User: What is this target, and where does the nanobody sit on it?

Target: MIPYAHLKVLRKLYERLKDSNVNWVVTGSLGFALQGVPVEPHDIDIQTDKEGAYEIERLFSEFVVEPVRFKESEIIRSHFGVLTIDGIKVEIMGDIQKKVEGKWEPPVDINRYKRFVQIEGMKIPVLDLEYEYQAYLKLGRIKKAEMLKKFLEQREK

Starting nanobody: QVQLVESGGALVQPGGSLRLSCAASGFIFSLYGMRWYRQAPGKEREWVAGIRTFSDKTSYEDSVEGRFTISRDDARNTVYLQMNSLKPEDTAVYYCTKRNLAVNVVDKDQYWGQGTQVTVSS

Here is the predicted structure of the unmutated complex.
Amino acid sequence: MIPYAHLKVLRKLYERLKDSNVNWVVTGSLGFALQGVPVEPHDIDIQTDKEGAYEIERLFSEFVVEPVRFKESEIIRSHFGVLTIDGIKVEIMGDIQKKVEGKWEPPVDINRYKRFVQIEGMKIPVLDLEYEYQAYLKLGRIKKAEMLKKFLEQREK
Amino acid sequence: QVQLVESGGALVQPGGSLRLSCAASGFIFSLYGMRWYRQAPGKEREWVAGIRTFSDKTSYEDSVEGRFTISRDDARNTVYLQMNSLKPEDTAVYYCTKRNLAVNVVDKDQYWGQGTQVTVSS
């Protein structure tokens, strides 16, 4: 079940993005919860491409707390920004890349792994759970990967 | 992006055999279960067989069980349907599709190919 506060913020995101050219998906705990995983959502995580990250910043300029810019850590890099909408943190990651075995992989083509969830009259784009499972394995996030695997195995029964 | 190309359909006599292939591209094939569906003229598309990923199990619609076998070759990104002891009622266009395990997803079978025609008649 998605908390009402998260649904309200998701509607604001959806209403401004549905008529735009932004290619986006909800990922992370809210994305898992939307797809039926029994987790409590935390932040709202959005993956998009580079152009989409800057367009989201423009479209939601009144909510920006961290302007979009290219950020790189040891194992993840993206065009990253942060919004706060009604007290909920929304993280934006454009062209996210993972470092696997010493090499940066190309950004994921989110159209390939985009799925849609119908909720409260909205058609919400989410990042496919099977893809998320592999992504967490690649990042060494074994606990998160195992949680997703157990859910997926249960659904296959 | 995602492409599914079915092949191997043909005209065969009752009792004959065919092997259908479905070549997949545009996604990490080994992460997803695959399904075969068929659509006879004037009927709705119906599920025929499925092959799972995490549990490595196969399943079949009752009327084809024992006659049809689904299999996959992850190295070739291909799923197969071996069809034996074919009957006129197996006449249909056969489609493969990618399985999505999430709940509430409205697009779980939206990736369809052109299909391949199987005709069983004497």

Advisor: The target is a nucleotidyltransferase, and the modelled site consists mostly of helices beside a strand. All structures and binding effects here are computed predictions, not laboratory measurements. Numbering runs sequentially along each chain, without an antibody scheme.

User: What do the binder replacements G26→A in CDR1 and R52→K in CDR2 do?

Advisor: The starting design cannot be placed reliably, so its contacts are unknown. This variant is predicted to bind better and becomes the best design so far. A26 grazes target R112, while K52 lies against target E156 and hydrogen-bonds to its backbone. That bond may help, but neither replacement is tested alone.

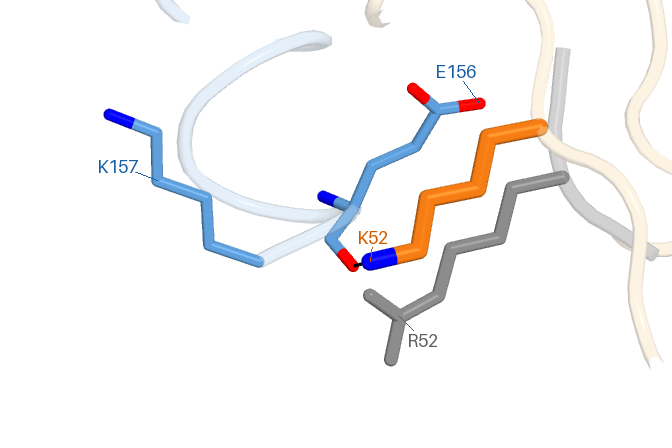
R52→K near target E156 and K157, with the old side chain gray, the new orange and target residues blue. Here and below, any dashes link polar atoms that lie close in one sampled model; a bond that most other predictions lack is treated as absent in the text.

User: What about Y32→S, K52→R and A102→G together?

Advisor: Y32 hydrogen-bonds to target D128 and touches target E130, K52 holds target E156, and A102 rests on target Q35 and L129. The predicted effect is negative, so the set is dropped. Without a dependable pose, the cause is unclear.

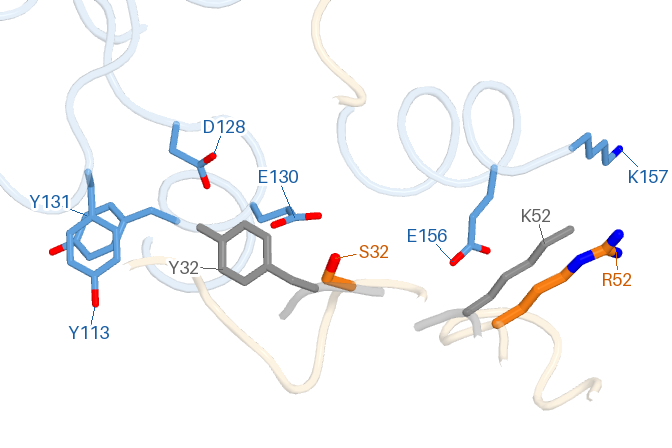
Y32→S and K52→R near target D128, E130 and E156.

User: And F54→L in CDR2?

Advisor: F54 nestles among target E130, Y133, K149, L152, E153 and E156. Leucine is predicted to destabilize the complex greatly, leaving no reliable pose. It probably cannot cover the surface that a broad, flat ring does.

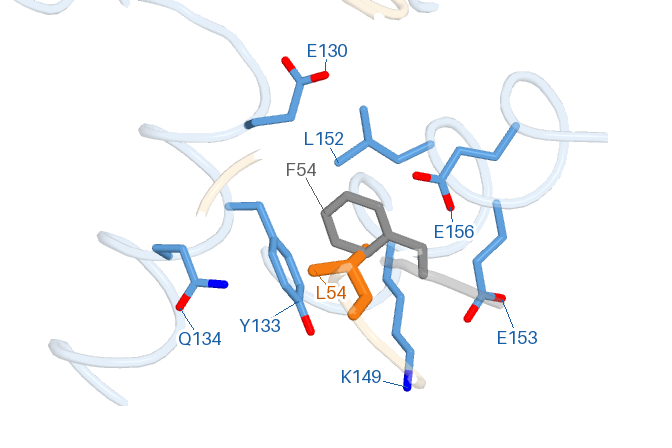
F54→L among target Y133, K149, L152 and E153.

User: What does Y32→S do alone?

Advisor: It removes the tyrosine lying against target D128 and E130. The predicted effect is positive, and serine stays. S32 hydrogen-bonds to target E130, binder I28 gains packing against target E130 and Q134, and the binder's A26 backbone bonds to target R115, although some other contacts are lost. A smaller residue may let CDR1 settle closer, which suggests the earlier triple suffered from its other replacements.

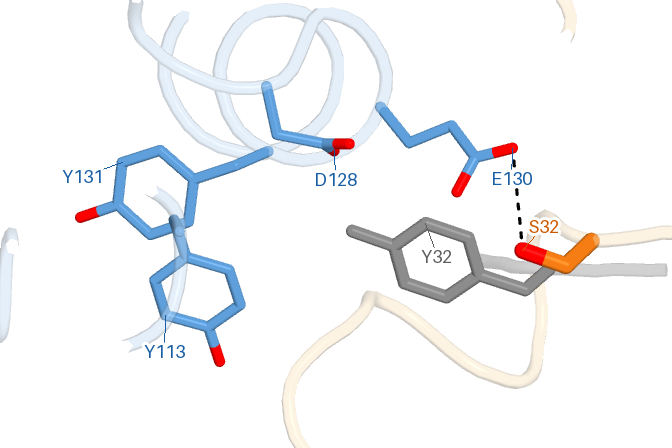
Y32→S near target D128 and E130.

User: How about L31→I next door?

Advisor: L31 leans on target E130 and Y133. Isoleucine is predicted to stabilize the complex and is carried forward. It keeps both partners, while binder T53 and F54 gain contact with target E156 and Y133 respectively, and binder K52 slips off target E156. Branching nearer the backbone may subtly reposition the loops.

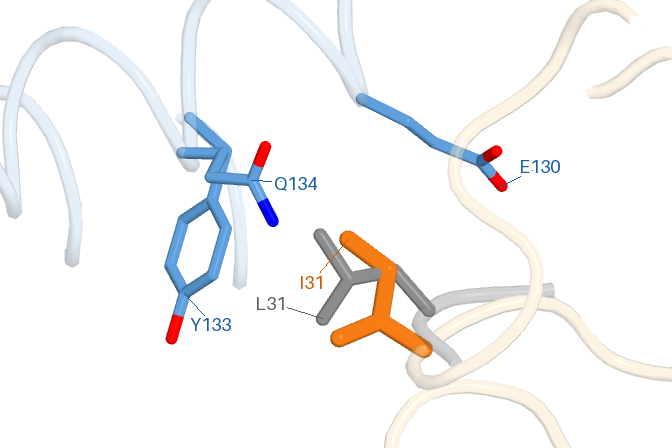
L31→I beside target E130 and Y133.

User: What happens with G26 restored by A26→G, plus I28→V and T53→L?

Advisor: A26 bonds through its backbone to target R115, I28 touches target Y113, E130, Y131 and Q134, and T53 meets target E153 and E156. Predicted to bind better, this becomes the best design so far. G26 keeps the bond, V28 retains target Y131 and Q134, and L53 additionally reaches target L152. Binder Q1 gains a backbone bond with target R112. Hydrophobic contact between the leucines plausibly helps, though no single replacement can take the credit.

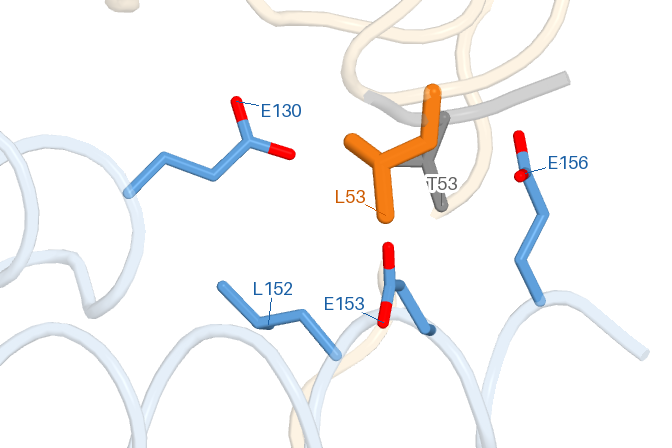
T53→L beside target L152, E153 and E156.

User: And S30→N?

Advisor: S30 only brushes target Q134. Predicted binding is essentially unchanged, so serine remains. Asparagine hydrogen-bonds to that glutamine, but the bond may merely replace one with water.

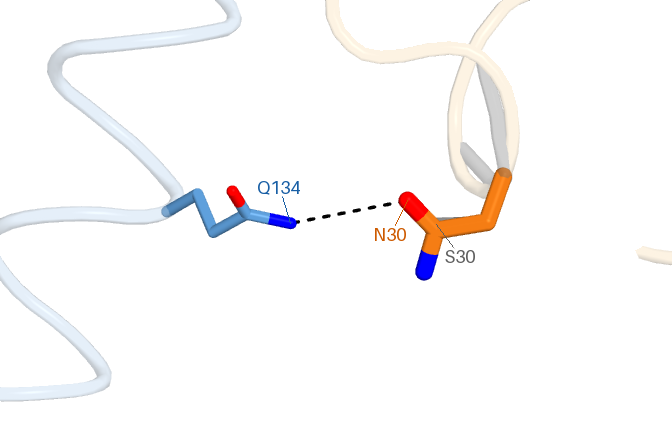
S30→N near target Q134.

User: What about V28→K?

Advisor: V28 sits against target Y131 and Q134. The variant is predicted to bind far worse. Lysine touches target E130 and Q134 but brings its positive charge close to target K138, so repulsion is a likely cause.

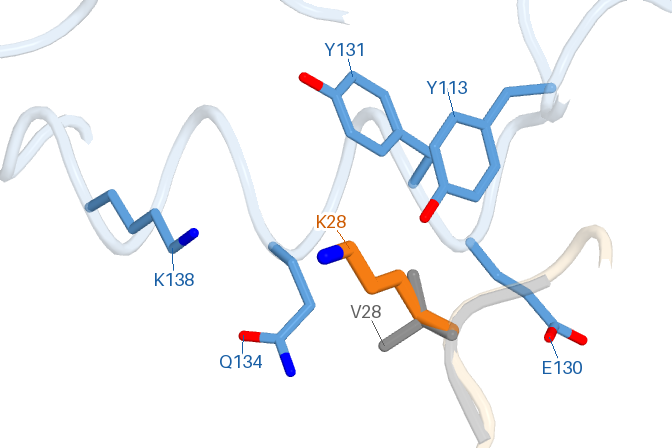
V28→K near target Y131, Q134 and K138.

User: How do S32→H and A102→Q fare?

Advisor: S32 bonds to target E130, and A102 contacts target Q35. The predicted effect is strongly negative, with no trustworthy pose. Both side chains grow, so crowding at either position is possible.

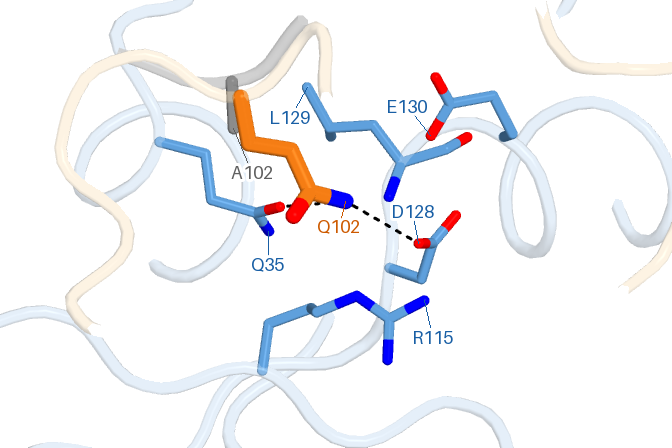
A102→Q near target Q35, D128 and L129.

User: And I31→L, L53→A and A102→G?

Advisor: I31 touches target E130 and Y133, L53 covers target L152, E153 and E156, and A102 meets target Q35. Together the replacements are predicted to destabilize the complex severely. No clear placement emerges, but trimming side chains at 53 and 102 may sacrifice packing.

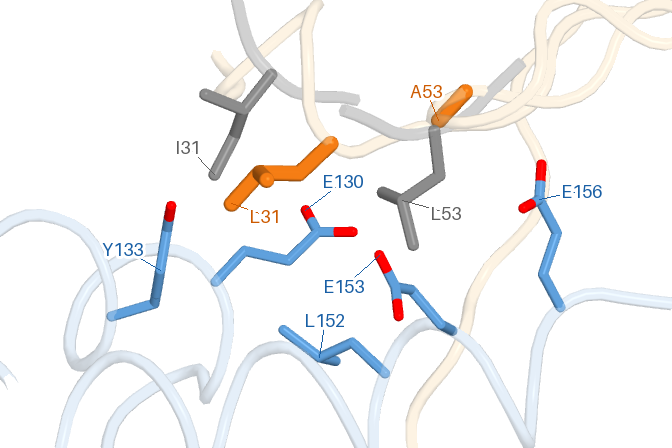
L53→A and I31→L near target Y133, L152 and E156.

User: What of F54→R, L101→Y and V105→W?

Advisor: F54 lies among target Y133, K149, L152 and E153. In CDR3, L101 presses on target L152, R155 and E156, while V105 skims target F116 and V117. This variant is predicted to bind much worse and cannot be placed with confidence. Either the new charge or the added bulk could be responsible.

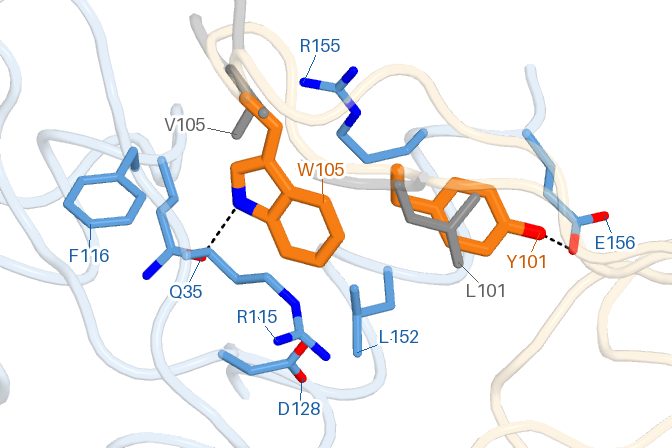
L101→Y and V105→W near target F116, L152 and R155.

User: Suppose F54→R comes with L53→G and V106→L instead?

Advisor: L53 and F54 share target L152 and E153, and V106 touches target Q118. The predicted effect is again strongly negative, and the pose is uncertain. Losing neighboring hydrophobic side chains in CDR2 is a plausible cause, though V106→L may contribute.

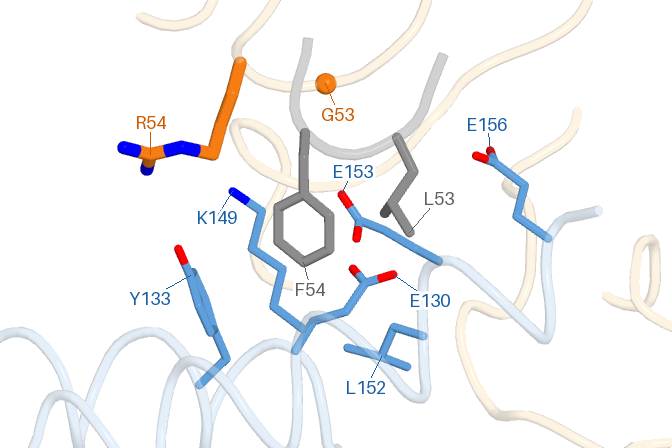
F54→R and L53→G laid onto the earlier design's pose, near target Y133, L152 and E153.

User: What does I31→L do by itself?

Advisor: I31 contacts target E130 and Y133. Going back to leucine is predicted to bind worse. Only the target Y133 contact persists, supporting the idea that isoleucine's shape fits better.

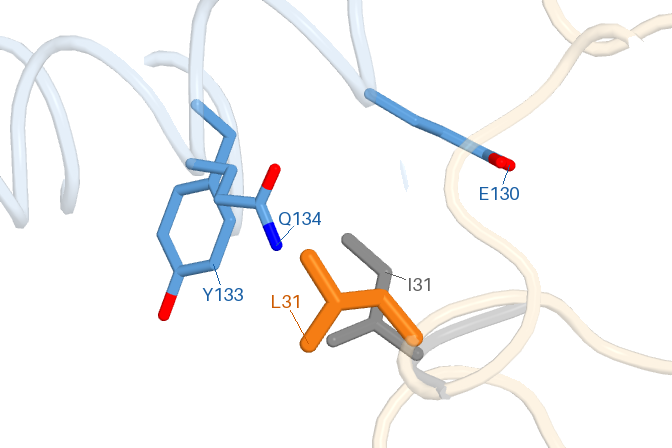
I31→L beside target E130 and Y133.

User: How about F27→R?

Advisor: F27 makes only glancing contact with target Y113, R115 and E130. Arginine is predicted to destabilize the complex greatly. It bonds to the backbone of target K114, and binder F29 gains packing, but binder Q1 and G26 lose their backbone bonds and binder V28 leaves target Y131. The phenylalanine may therefore support CDR1's shape.

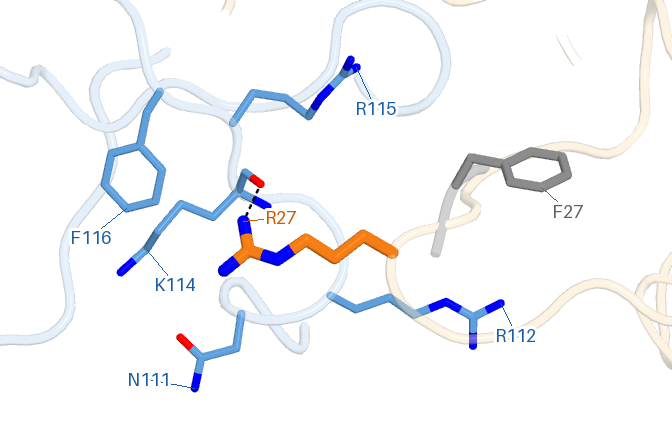
F27→R near target R112, K114 and R115, with the old binder laid onto the new pose.

User: And L101→V?

Advisor: L101 spans target L152, R155 and E156. With valine, the nanobody is predicted to bind far worse. The backbone bond to target R155 survives, but of the packing partners only target L152 remains, and binder R99 loses its bond to target R155. Valine is probably too short to bridge this helix end.

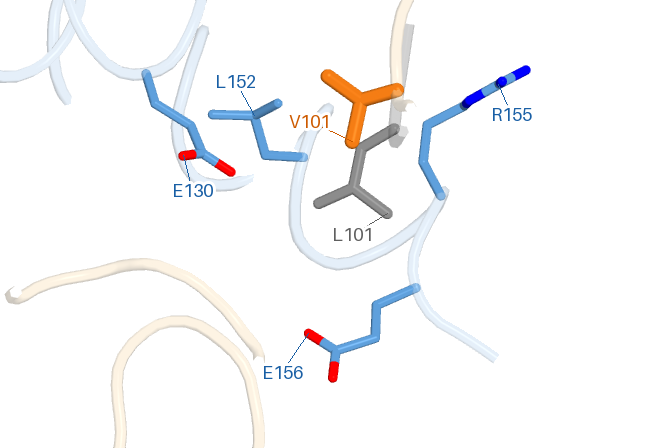
L101→V beside target L152, R155 and E156.

User: What does F54→Y do?

Advisor: F54 rests against target Y133, K149, L152 and E153. The predicted effect is large and negative. Tyrosine touches the same residues, so the contacts do not explain it. Its hydroxyl might be buried without a hydrogen-bond partner.

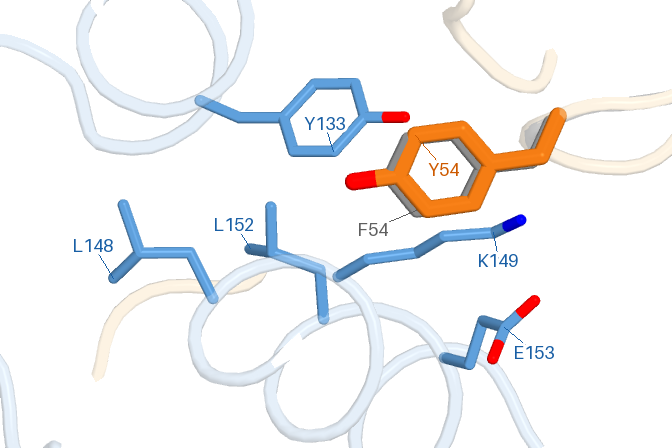
F54→Y among target Y133, L148, K149 and L152.

User: And R99→Y?

Advisor: R99 hydrogen-bonds to the backbone of target R155 and E156. Tyrosine is predicted to destabilize the complex. It finds no lasting contact, and binder L53 loses its packing against target E156. Arginine's flexible reach and positive charge probably suit the exposed carbonyls at the helix end.

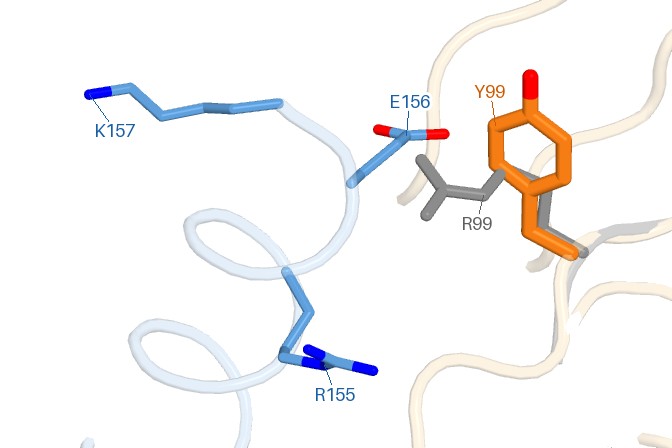
R99→Y near target R155, E156 and K157.

User: Which design comes out best overall?

Advisor: The one carrying I28→V, L31→I, Y32→S, R52→K and T53→L, which is predicted to bind far better than the start and has a confidently modelled interface.

Its sequence: QVQLVESGGALVQPGGSLRLSCAASGFVFSISGMRWYRQAPGKEREWVAGIKLFSDKTSYEDSVEGRFTISRDDARNTVYLQMNSLKPEDTAVYYCTKRNLAVNVVDKDQYWGQGTQVTVSS

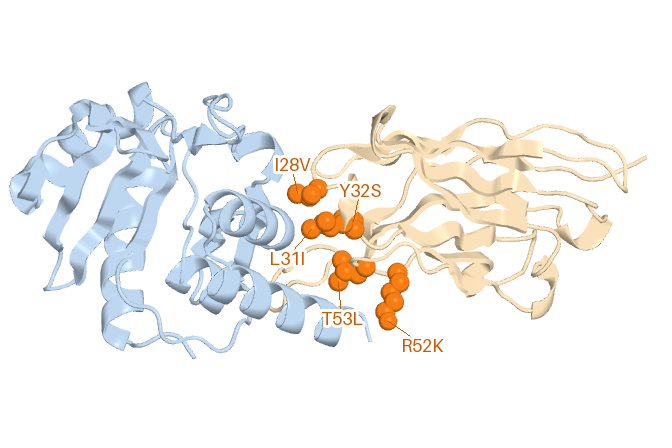
The whole final complex, with the target pale blue, the binder pale orange and side chains that differ from the start as orange spheres.

User: So what does this target want from a binder?

Advisor: The predictions favor hydrophobic cover around target L152, supplied by binder L53, F54 and L101. Nearby, they favor branched, uncharged side chains, with binder V28 against target Y131 and Q134, and binder I31 against target E130 and Y133.

Polar contacts frame this packing. Target E130 takes a hydrogen bond from the binder's small S32 and a salt bridge from binder K98, which no variant tests. Binder R99 holds the backbone of target R155 and E156, while binder A102, V103 and N104 lie along target L34 and Q35.

The predictions argue against leucine or tyrosine at binder position 54, a shorter side chain at 101, tyrosine at 99 and positive charge near target K138. They also favor keeping binder F27, even though it makes little direct contact.